Researcher: The binder covers an exposed strand edge and the neighbouring helices of an HK97 gp10 family phage protein from Paenibacillus.

The target sequence is: MAVSVMGAITVDDPENLRKRLKDLEKEWPALMGRVLAEEAGKLAAMAAEHTPPLWAGSRRGWKTGPVKTGGALMSVDVYHPDPAAAKLEYGSRDGGGRQQGRFMLALAMSRLEREWPATLGQALDAMLSGKGGAGR

The starting design, a 94-residue minibinder, is: MLRRRLRGRDAEFDSEDSVRTLEAAGLALFDKSFPKGEDGEALRAKFLEILRERIREKREDADDDDGGRISALDVISAMIEAVDEVMEALRRAQ

Predicted structure:
């Protein structure tokens, strides 16, 4: 069936189902690495959207690190290097005034968590749909 | 510095919604392999029943150091086990 180039590949054999699941198991780390990198970029962009535009630390200072692999664990950091970012996030009482926390990272993370099942489902659907011949 | 670490195999992506998303993908693959019909619906129900039982067992076996959490690979392994069990049940019914 590897020679079918004309349409969607239809799975109708239980042994093929088992093979597709084994392939998913094997390909999962690469899929998750791509999804994590994409989600880190979205988190940085959403955090920037919640960052006050005139803040001296700059809304453009949000960064992503590389995807790191340690054994079975993958991770990626999203961060702002300005030391004042934590005060902006959580709030401060400096200067005798009251400065409310902006929670720009926490709000972005909450949205990302709400959207995560859809994000995962879309990635799985693209992988399992077998879009052969689409990329090289 | 203000930082958040996203982790792909740990608890941040092991929510109940994530497990259900993987279950739905497994069911979609099952449905492509087993035609619809009265017998197909029974097999589908059996597959899902076994899959959810295997996921429950993997959660019970999870190490307390990991907070009783399972990974996506644990769920995929449960799917493979469920397929194997459905096929065994079919062979015994013949």
């Amino acid at each position: 069936m590897a020679v079918s180039v004309m349409g969607a590949i239809t799975v109708d054999d239980p042994e093929n189902l088992r093979k597709r699941l084994k392939d998913l198991e094997k390909e999962w780390p690469a899929l998750m690495g791509r999804v994590l990198a994409e989600e880190a970029g979205k988190l940085a962009a959403m955090a920037a959207e919640h960052t006050p535009p005139l803040w001296a630390g700059s809304r453009r200072g949000w960064k992503t690190g590389p995807v790191k692999t340690g054994g079975a664990l993958m991770s990626v950091d999203v961060y702002h290097p300005d030391p004042a970012a934590a005060k902006l996030e959580y709030g401060s009482r400096d200067g005798g005034g009251r400065q409310q926390g902006r929670f720009m990272l926490a709000l972005a993370m909450s949205r990302l968590e709400r959207e995560w099942p859809a994000t995962l489902g879309q990635a799985l659907d693209a992988m399992l749909s077998g879009k052969g011949g689409a990329g090289r | 510095m203000l930082r958040r670490r996203l982790r792909g195999r740990d608890a941040e992506f092991d929510s109940e919604d994530s497990v259900r998303t993987l279950e739905a993908a497994g069911l979609a693959l099952f449905d492509k392999s087993f035609p619809k019909g009265e017998d197909g619906e029974a097999l589908r129900a059996k597959f899902l029943e076994i899959l959810r039982e295997r996921i429950r067992e993997k959660r019970e076996d999870a190490d307390d150091d990991d907070g009783g959490r399972i990974s996506a690979l644990d769920v995929i392994s449960a799917m493979i086990e469920a397929v194997d069990e459905v096929m065994e049940a079919l062979r015994r019914a013949q």

How do they meet?

Modeller: All structures and binding effects here are predicted by computation, not measured in a laboratory. Binder L2, R4, L6 and G8 form backbone hydrogen bonds with target H80, V78, V76 and M74, respectively. The binder's first and third helices cover a hydrophobic surface that includes target L17, L21 and W28.

Researcher: The first trial mutates the binder with M1I and R7K. What happens?

Modeller: It ranks level with the start, which remains the current lead. Isoleucine lies against target Y79 and P81 as methionine does, and lysine, like arginine, only grazes the target strand.

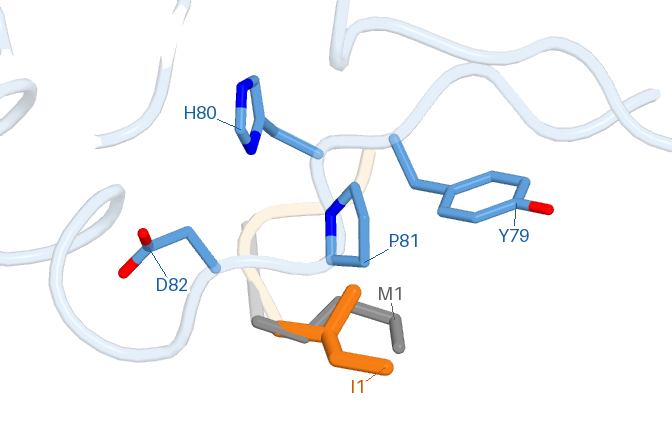
M1I is shown beside target Y79 and P81, with the old side chain gray, the new one orange and target residues blue. Only one of the repeated predictions is pictured each time, with dashes for its possible hydrogen bonds; the text goes by what most predictions agree on, which may be fewer bonds.

Researcher: What about L2M, R7W, L73F and M79W?

Modeller: That design ranks lower. Binder M2 keeps the leucine's contacts, and in the third helix W79 adds target L24 while F73 loses target E25. The extra bulk may fit poorly, but no mutation is isolated.

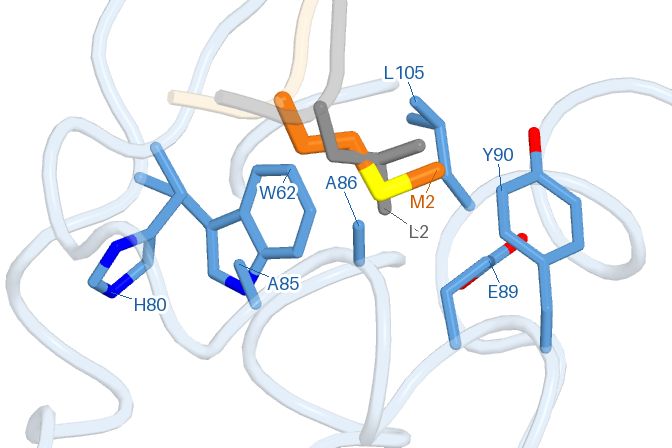
L2M is shown among target A85, A86, E89, Y90 and L105.

Researcher: And M1Y, L29I, S33R and L73N?

Modeller: This is a poorer predicted binder. In the first helix, I29 loses target R20 and L21. Binder R33 gains a hydrogen bond to target N16 but brings positive charge near target R20, a possible cost.

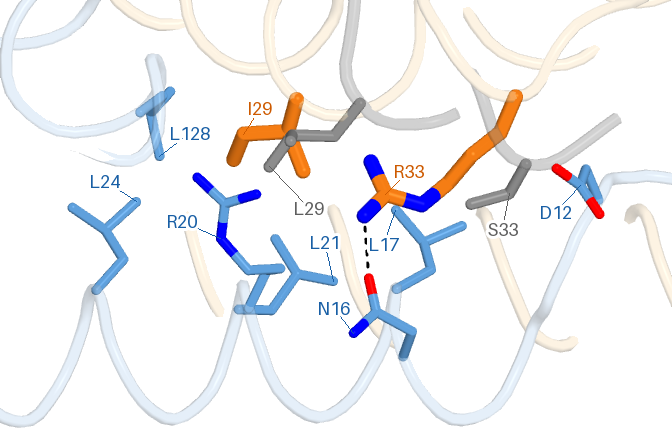
S33R and L29I appear with target N16, L17, R20 and L128.

Researcher: How do R3Y, R9L, L29A and I80Q fare?

Modeller: The ranking hardly moves. Binder position 3 loses its salt bridge to target D77, and A29 reaches less of the target than leucine. A new hydrogen bond from binder Q80 to target E25 may partly compensate.

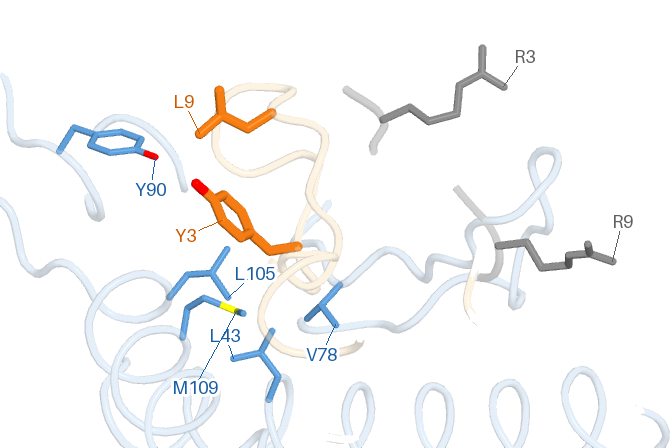
R3Y and R9L appear with target V78 and L105, the old binder overlaid on the new pose.

Researcher: What do R4N and F34L do?

Modeller: They leave the rank about the same. Loop position 4 gives up its backbone bond to target V78 and salt bridge to target E113, while position 34 has little contact to lose. The contacts don't explain this tolerance.

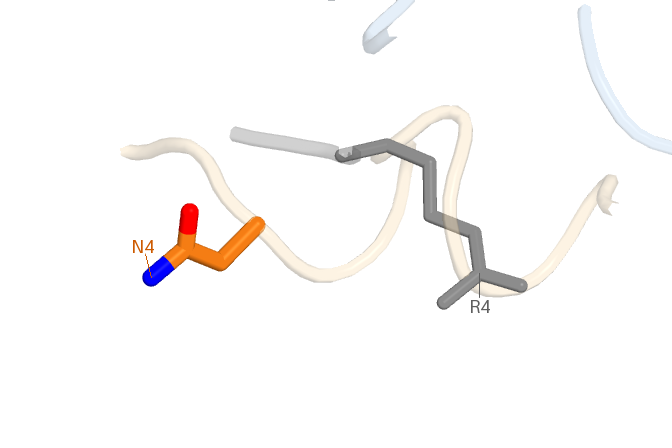
R4N is shown with the old binder overlaid on the new pose and no target residue close enough to draw.

Researcher: And F13N with F34H?

Modeller: Again the design ranks alongside the current lead. Replacing the ring at loop position 13 removes contact with target L36 and W116, although binder A11 now meets that tryptophan and may stand in.

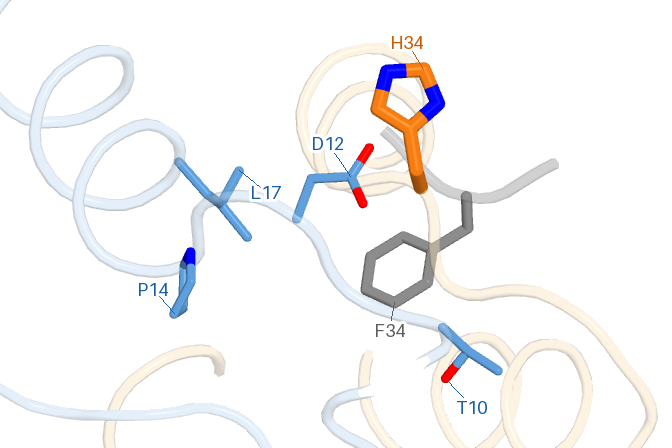
F34H is shown near target T10, D12, P14 and L17.

Researcher: What comes of L29I and V83A?

Modeller: The pair ranks higher and becomes the current lead. Binder I29 keeps target R20, L21 and L128 and adds L24, while the smaller A83 still meets target L17. Isoleucine may suit this hydrophobic patch, but it also appears in an earlier, poorer combination, so context seems to matter.

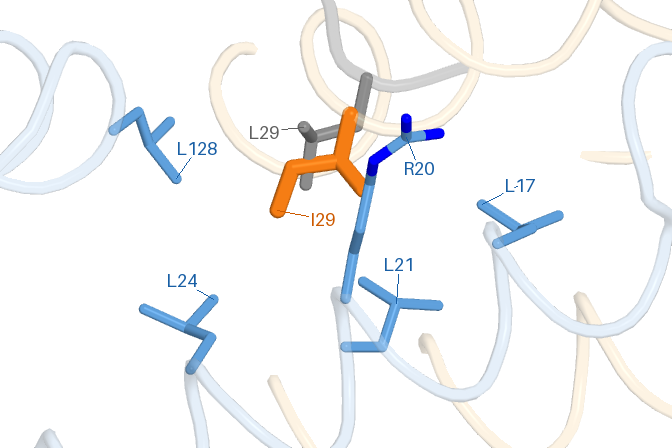
L29I is shown among target R20, L21, L24 and L128.

Researcher: From there, what about L6T, D17S, A25V and L90F?

Modeller: They make a poorer predicted binder. Binder T6 keeps the backbone bond to target V76 but loses leucine's packing in the pocket around target A40, L43 and M109. A small polar side chain probably underfills it, though position 90 also loses target I9 and V11.

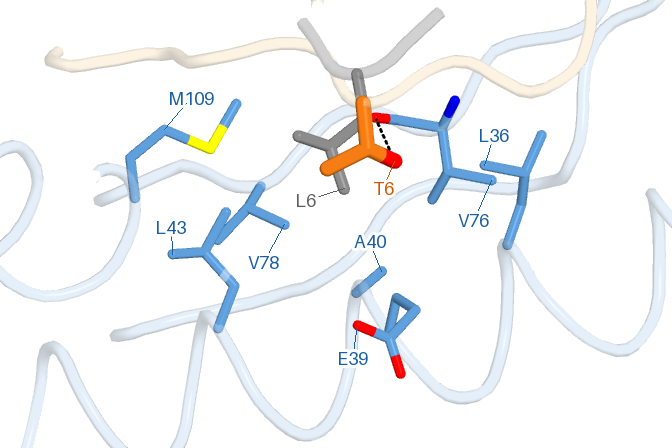
L6T is shown with target E39, A40, L43, V76 and M109.

Researcher: And D10L, A11S, A28R and L73Q?

Modeller: This better predicted binder becomes the current lead. The pose shifts, sliding the binder's strand by four residues. Where aspartate has no lasting contact, L10 fills the pocket at target A40, L43 and V76, and binder L6 takes over L2's backbone bond to target H80. In the first helix, R28 adds a salt bridge to target D125. Burying the new leucine plausibly drives the slide, but the mutations share the credit.

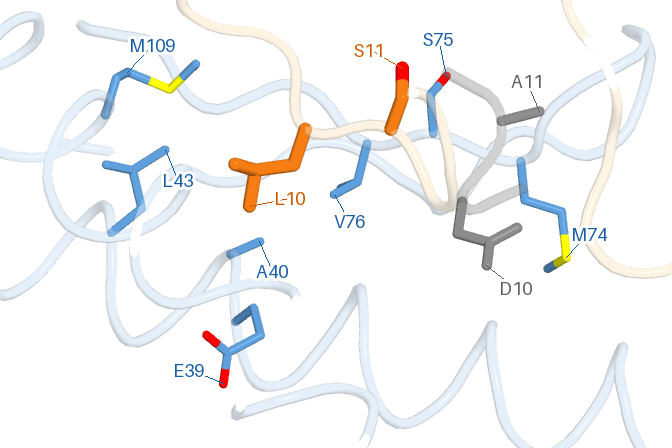
D10L and A11S appear with target A40, L43, M74 and V76, the old binder overlaid on the new pose.

Researcher: How about R5L and E12D?

Modeller: There is no real change in rank. Binder L5 keeps target P81 but loses Y79. The shorter acid at position 12 drops a hydrogen bond to target W116 yet retains those to target M74, which may suffice.

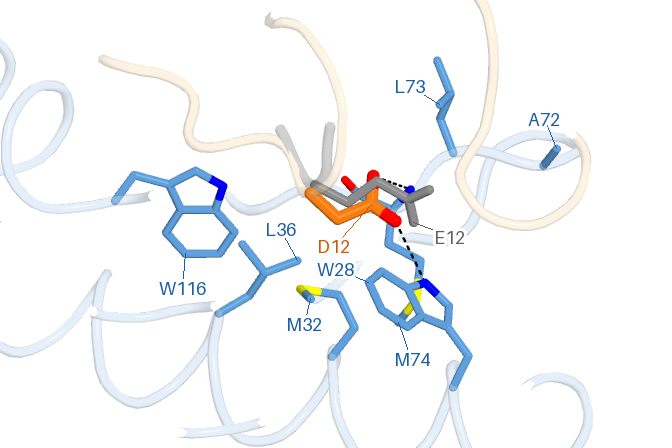
E12D is shown with target M32, M74 and W116.

Researcher: What follows from R5K, A72E, I80V and D84L?

Modeller: The design ranks lower. In the third helix, L84 cannot keep aspartate's salt bridge to target R18, and V80 also loses that arginine. These losses may outweigh a new hydrogen bond from binder E72 to target W116.

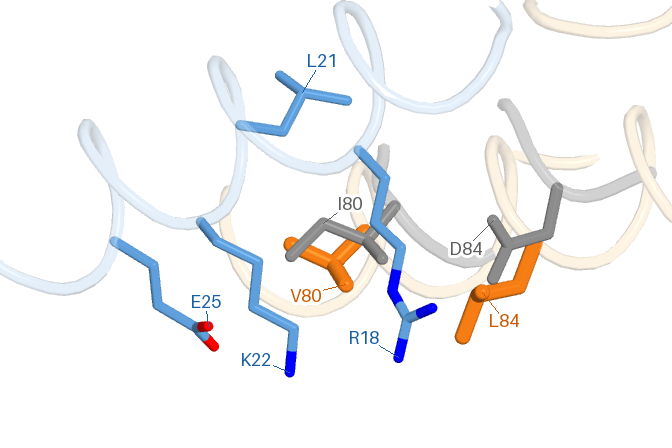
I80V and D84L appear beside target R18, L21, K22 and E25.

Researcher: And S11D, F13Y, S71N and I80V?

Modeller: That is a far poorer predicted binder. Binder V80 again loses target R18, while D11 and N71 gain packing against target L73. Such modest contact changes don't account for so large a drop.

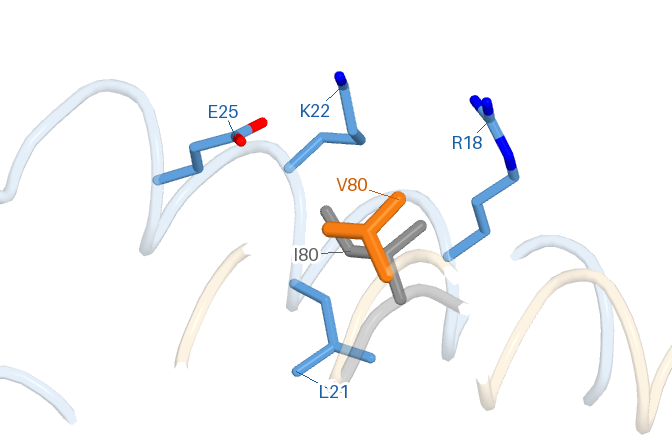
I80V is shown beside target R18, L21 and K22.

Researcher: What happens with R9P and S33L?

Modeller: The pair ranks far lower. Strand position 9 loses its salt bridge to target D77, and the pose shifts, returning target H80 from binder L6 to L2. Proline lacks an amide hydrogen and constrains the backbone, so it may disrupt the strand. Binder L33, which adds contact with target N16, could also contribute.

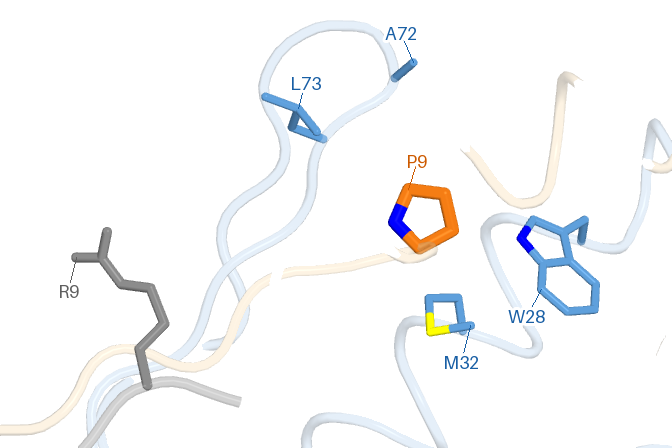
R9P appears with target W28 and M32, the old binder overlaid on the new pose.

Researcher: And R9G, F13P, I29L and S33E?

Modeller: They rank below the current lead. Glycine also forfeits the bridge to target D77, and target H80 again pairs with binder L2, suggesting that R9 helps hold the newer alignment. Binder E33 additionally puts negative charge near target D13.

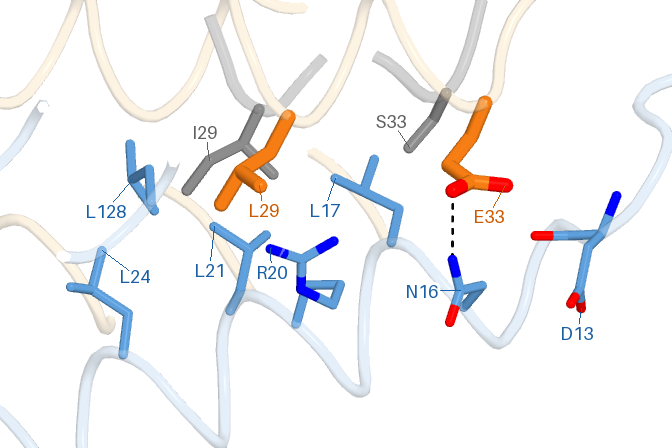
S33E and I29L appear with target D13, N16, R20 and L128.

Researcher: How do R5F and I29W compare?

Modeller: The predicted binder is about as good. Binder F5 keeps target Y79 and P81, and W29 covers the isoleucine's patch plus target L24. Both sites seem to accept aromatic rings without clear benefit.

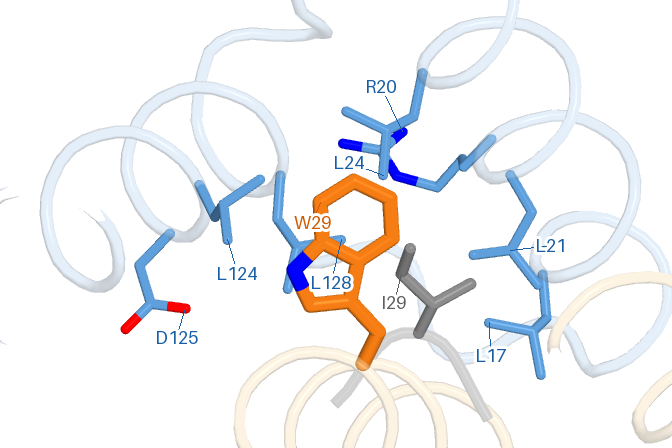
I29W is shown among target R20, L21, L24 and L128.

Researcher: What about L10F and R69K?

Modeller: The rank holds steady. Binder F10 keeps the backbone bond to target V76, exchanging target A40 and L43 for neighbours including L36, M109 and W116, perhaps an even hydrophobic trade. Loop position 69 lets go of target L73.

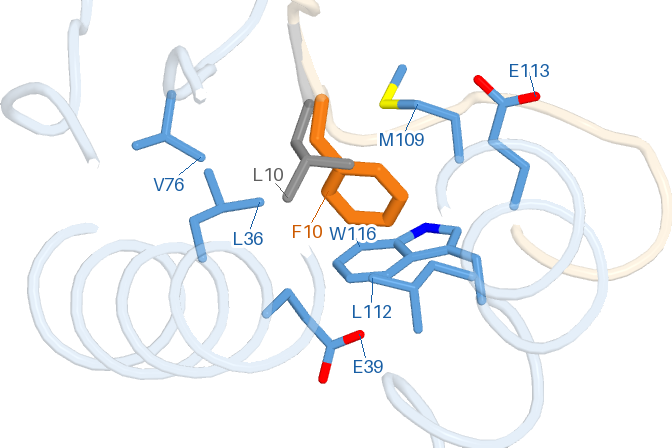
L10F is shown with target L36, V76, M109 and W116.

Researcher: And L2P with F13L?

Modeller: This trial ranks higher and supplies the new current lead. Position 2 has no lasting contact before or after, and position 13 goes from brushing target W116 to brushing target L73 and L120. Nearby, binder E12 gains a hydrogen bond to target W28, and binder D14 meets target W116. The smaller leucine may let this loop settle, though neither mutation is isolated.

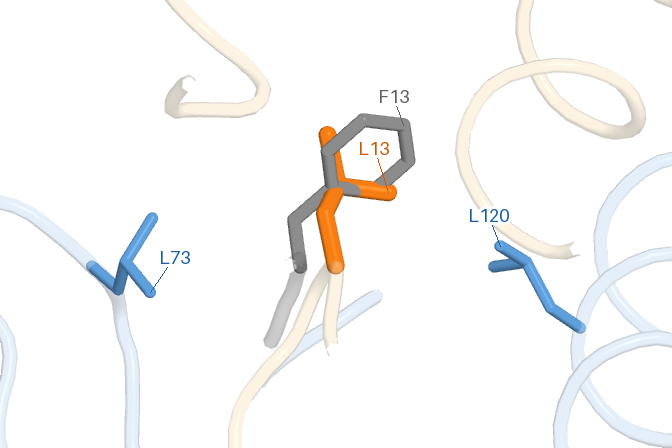
F13L is shown near target L73 and L120.

Researcher: What do L6A and D14G do?

Modeller: They rank about equal, so the current lead stays. Binder A6 loses target A86, Y90 and L105 but keeps the backbone bond to target H80. Binder G14 gives up target W116 while removing a negative charge near target E113, effects that may cancel.

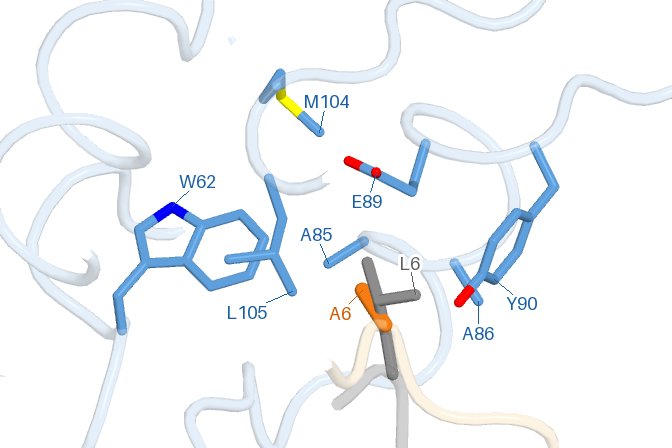
L6A is shown among target W62, A85, E89 and Y90.

Researcher: Which design is best overall?

Modeller: The one carrying L29I and V83A, then D10L, A11S, A28R and L73Q, then L2P and F13L. It ranks far higher than the start, with a confidently predicted interface.

Its sequence is: MPRRRLRGRLSELDSEDSVRTLEAAGLRIFDKSFPKGEDGEALRAKFLEILRERIREKREDADDDDGGRISAQDVISAMIEAADEVMEALRRAQ

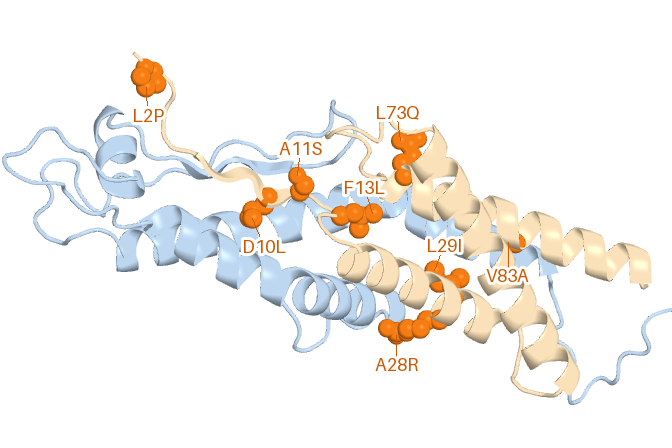
The final complex shows the target in pale blue and the binder in pale orange, with side chains that differ from the start as orange spheres.

Researcher: So what does this target want from a binder?

Modeller: The predictions favor a strand paired with the target backbone from M74 to H80. Binder position 10 suits leucine or phenylalanine beside target V76, position 9 an arginine facing target D77, and position 12 an acid bonding to the backbone of target M74. In this alignment, position 6 tolerates alanine.

On the binder's helices, they favor hydrophobic side chains at 22, 29, 76 and 80 over the surface around target L21 and W28, flanked by salt bridges from binder R28 to target D125 and binder D84 to target R18.

Judging from combined mutations, they disfavor proline or glycine at binder position 9, a small polar residue in the pocket at target L43, either charge at binder position 33, and weakening the third helix's salt bridge to target R18.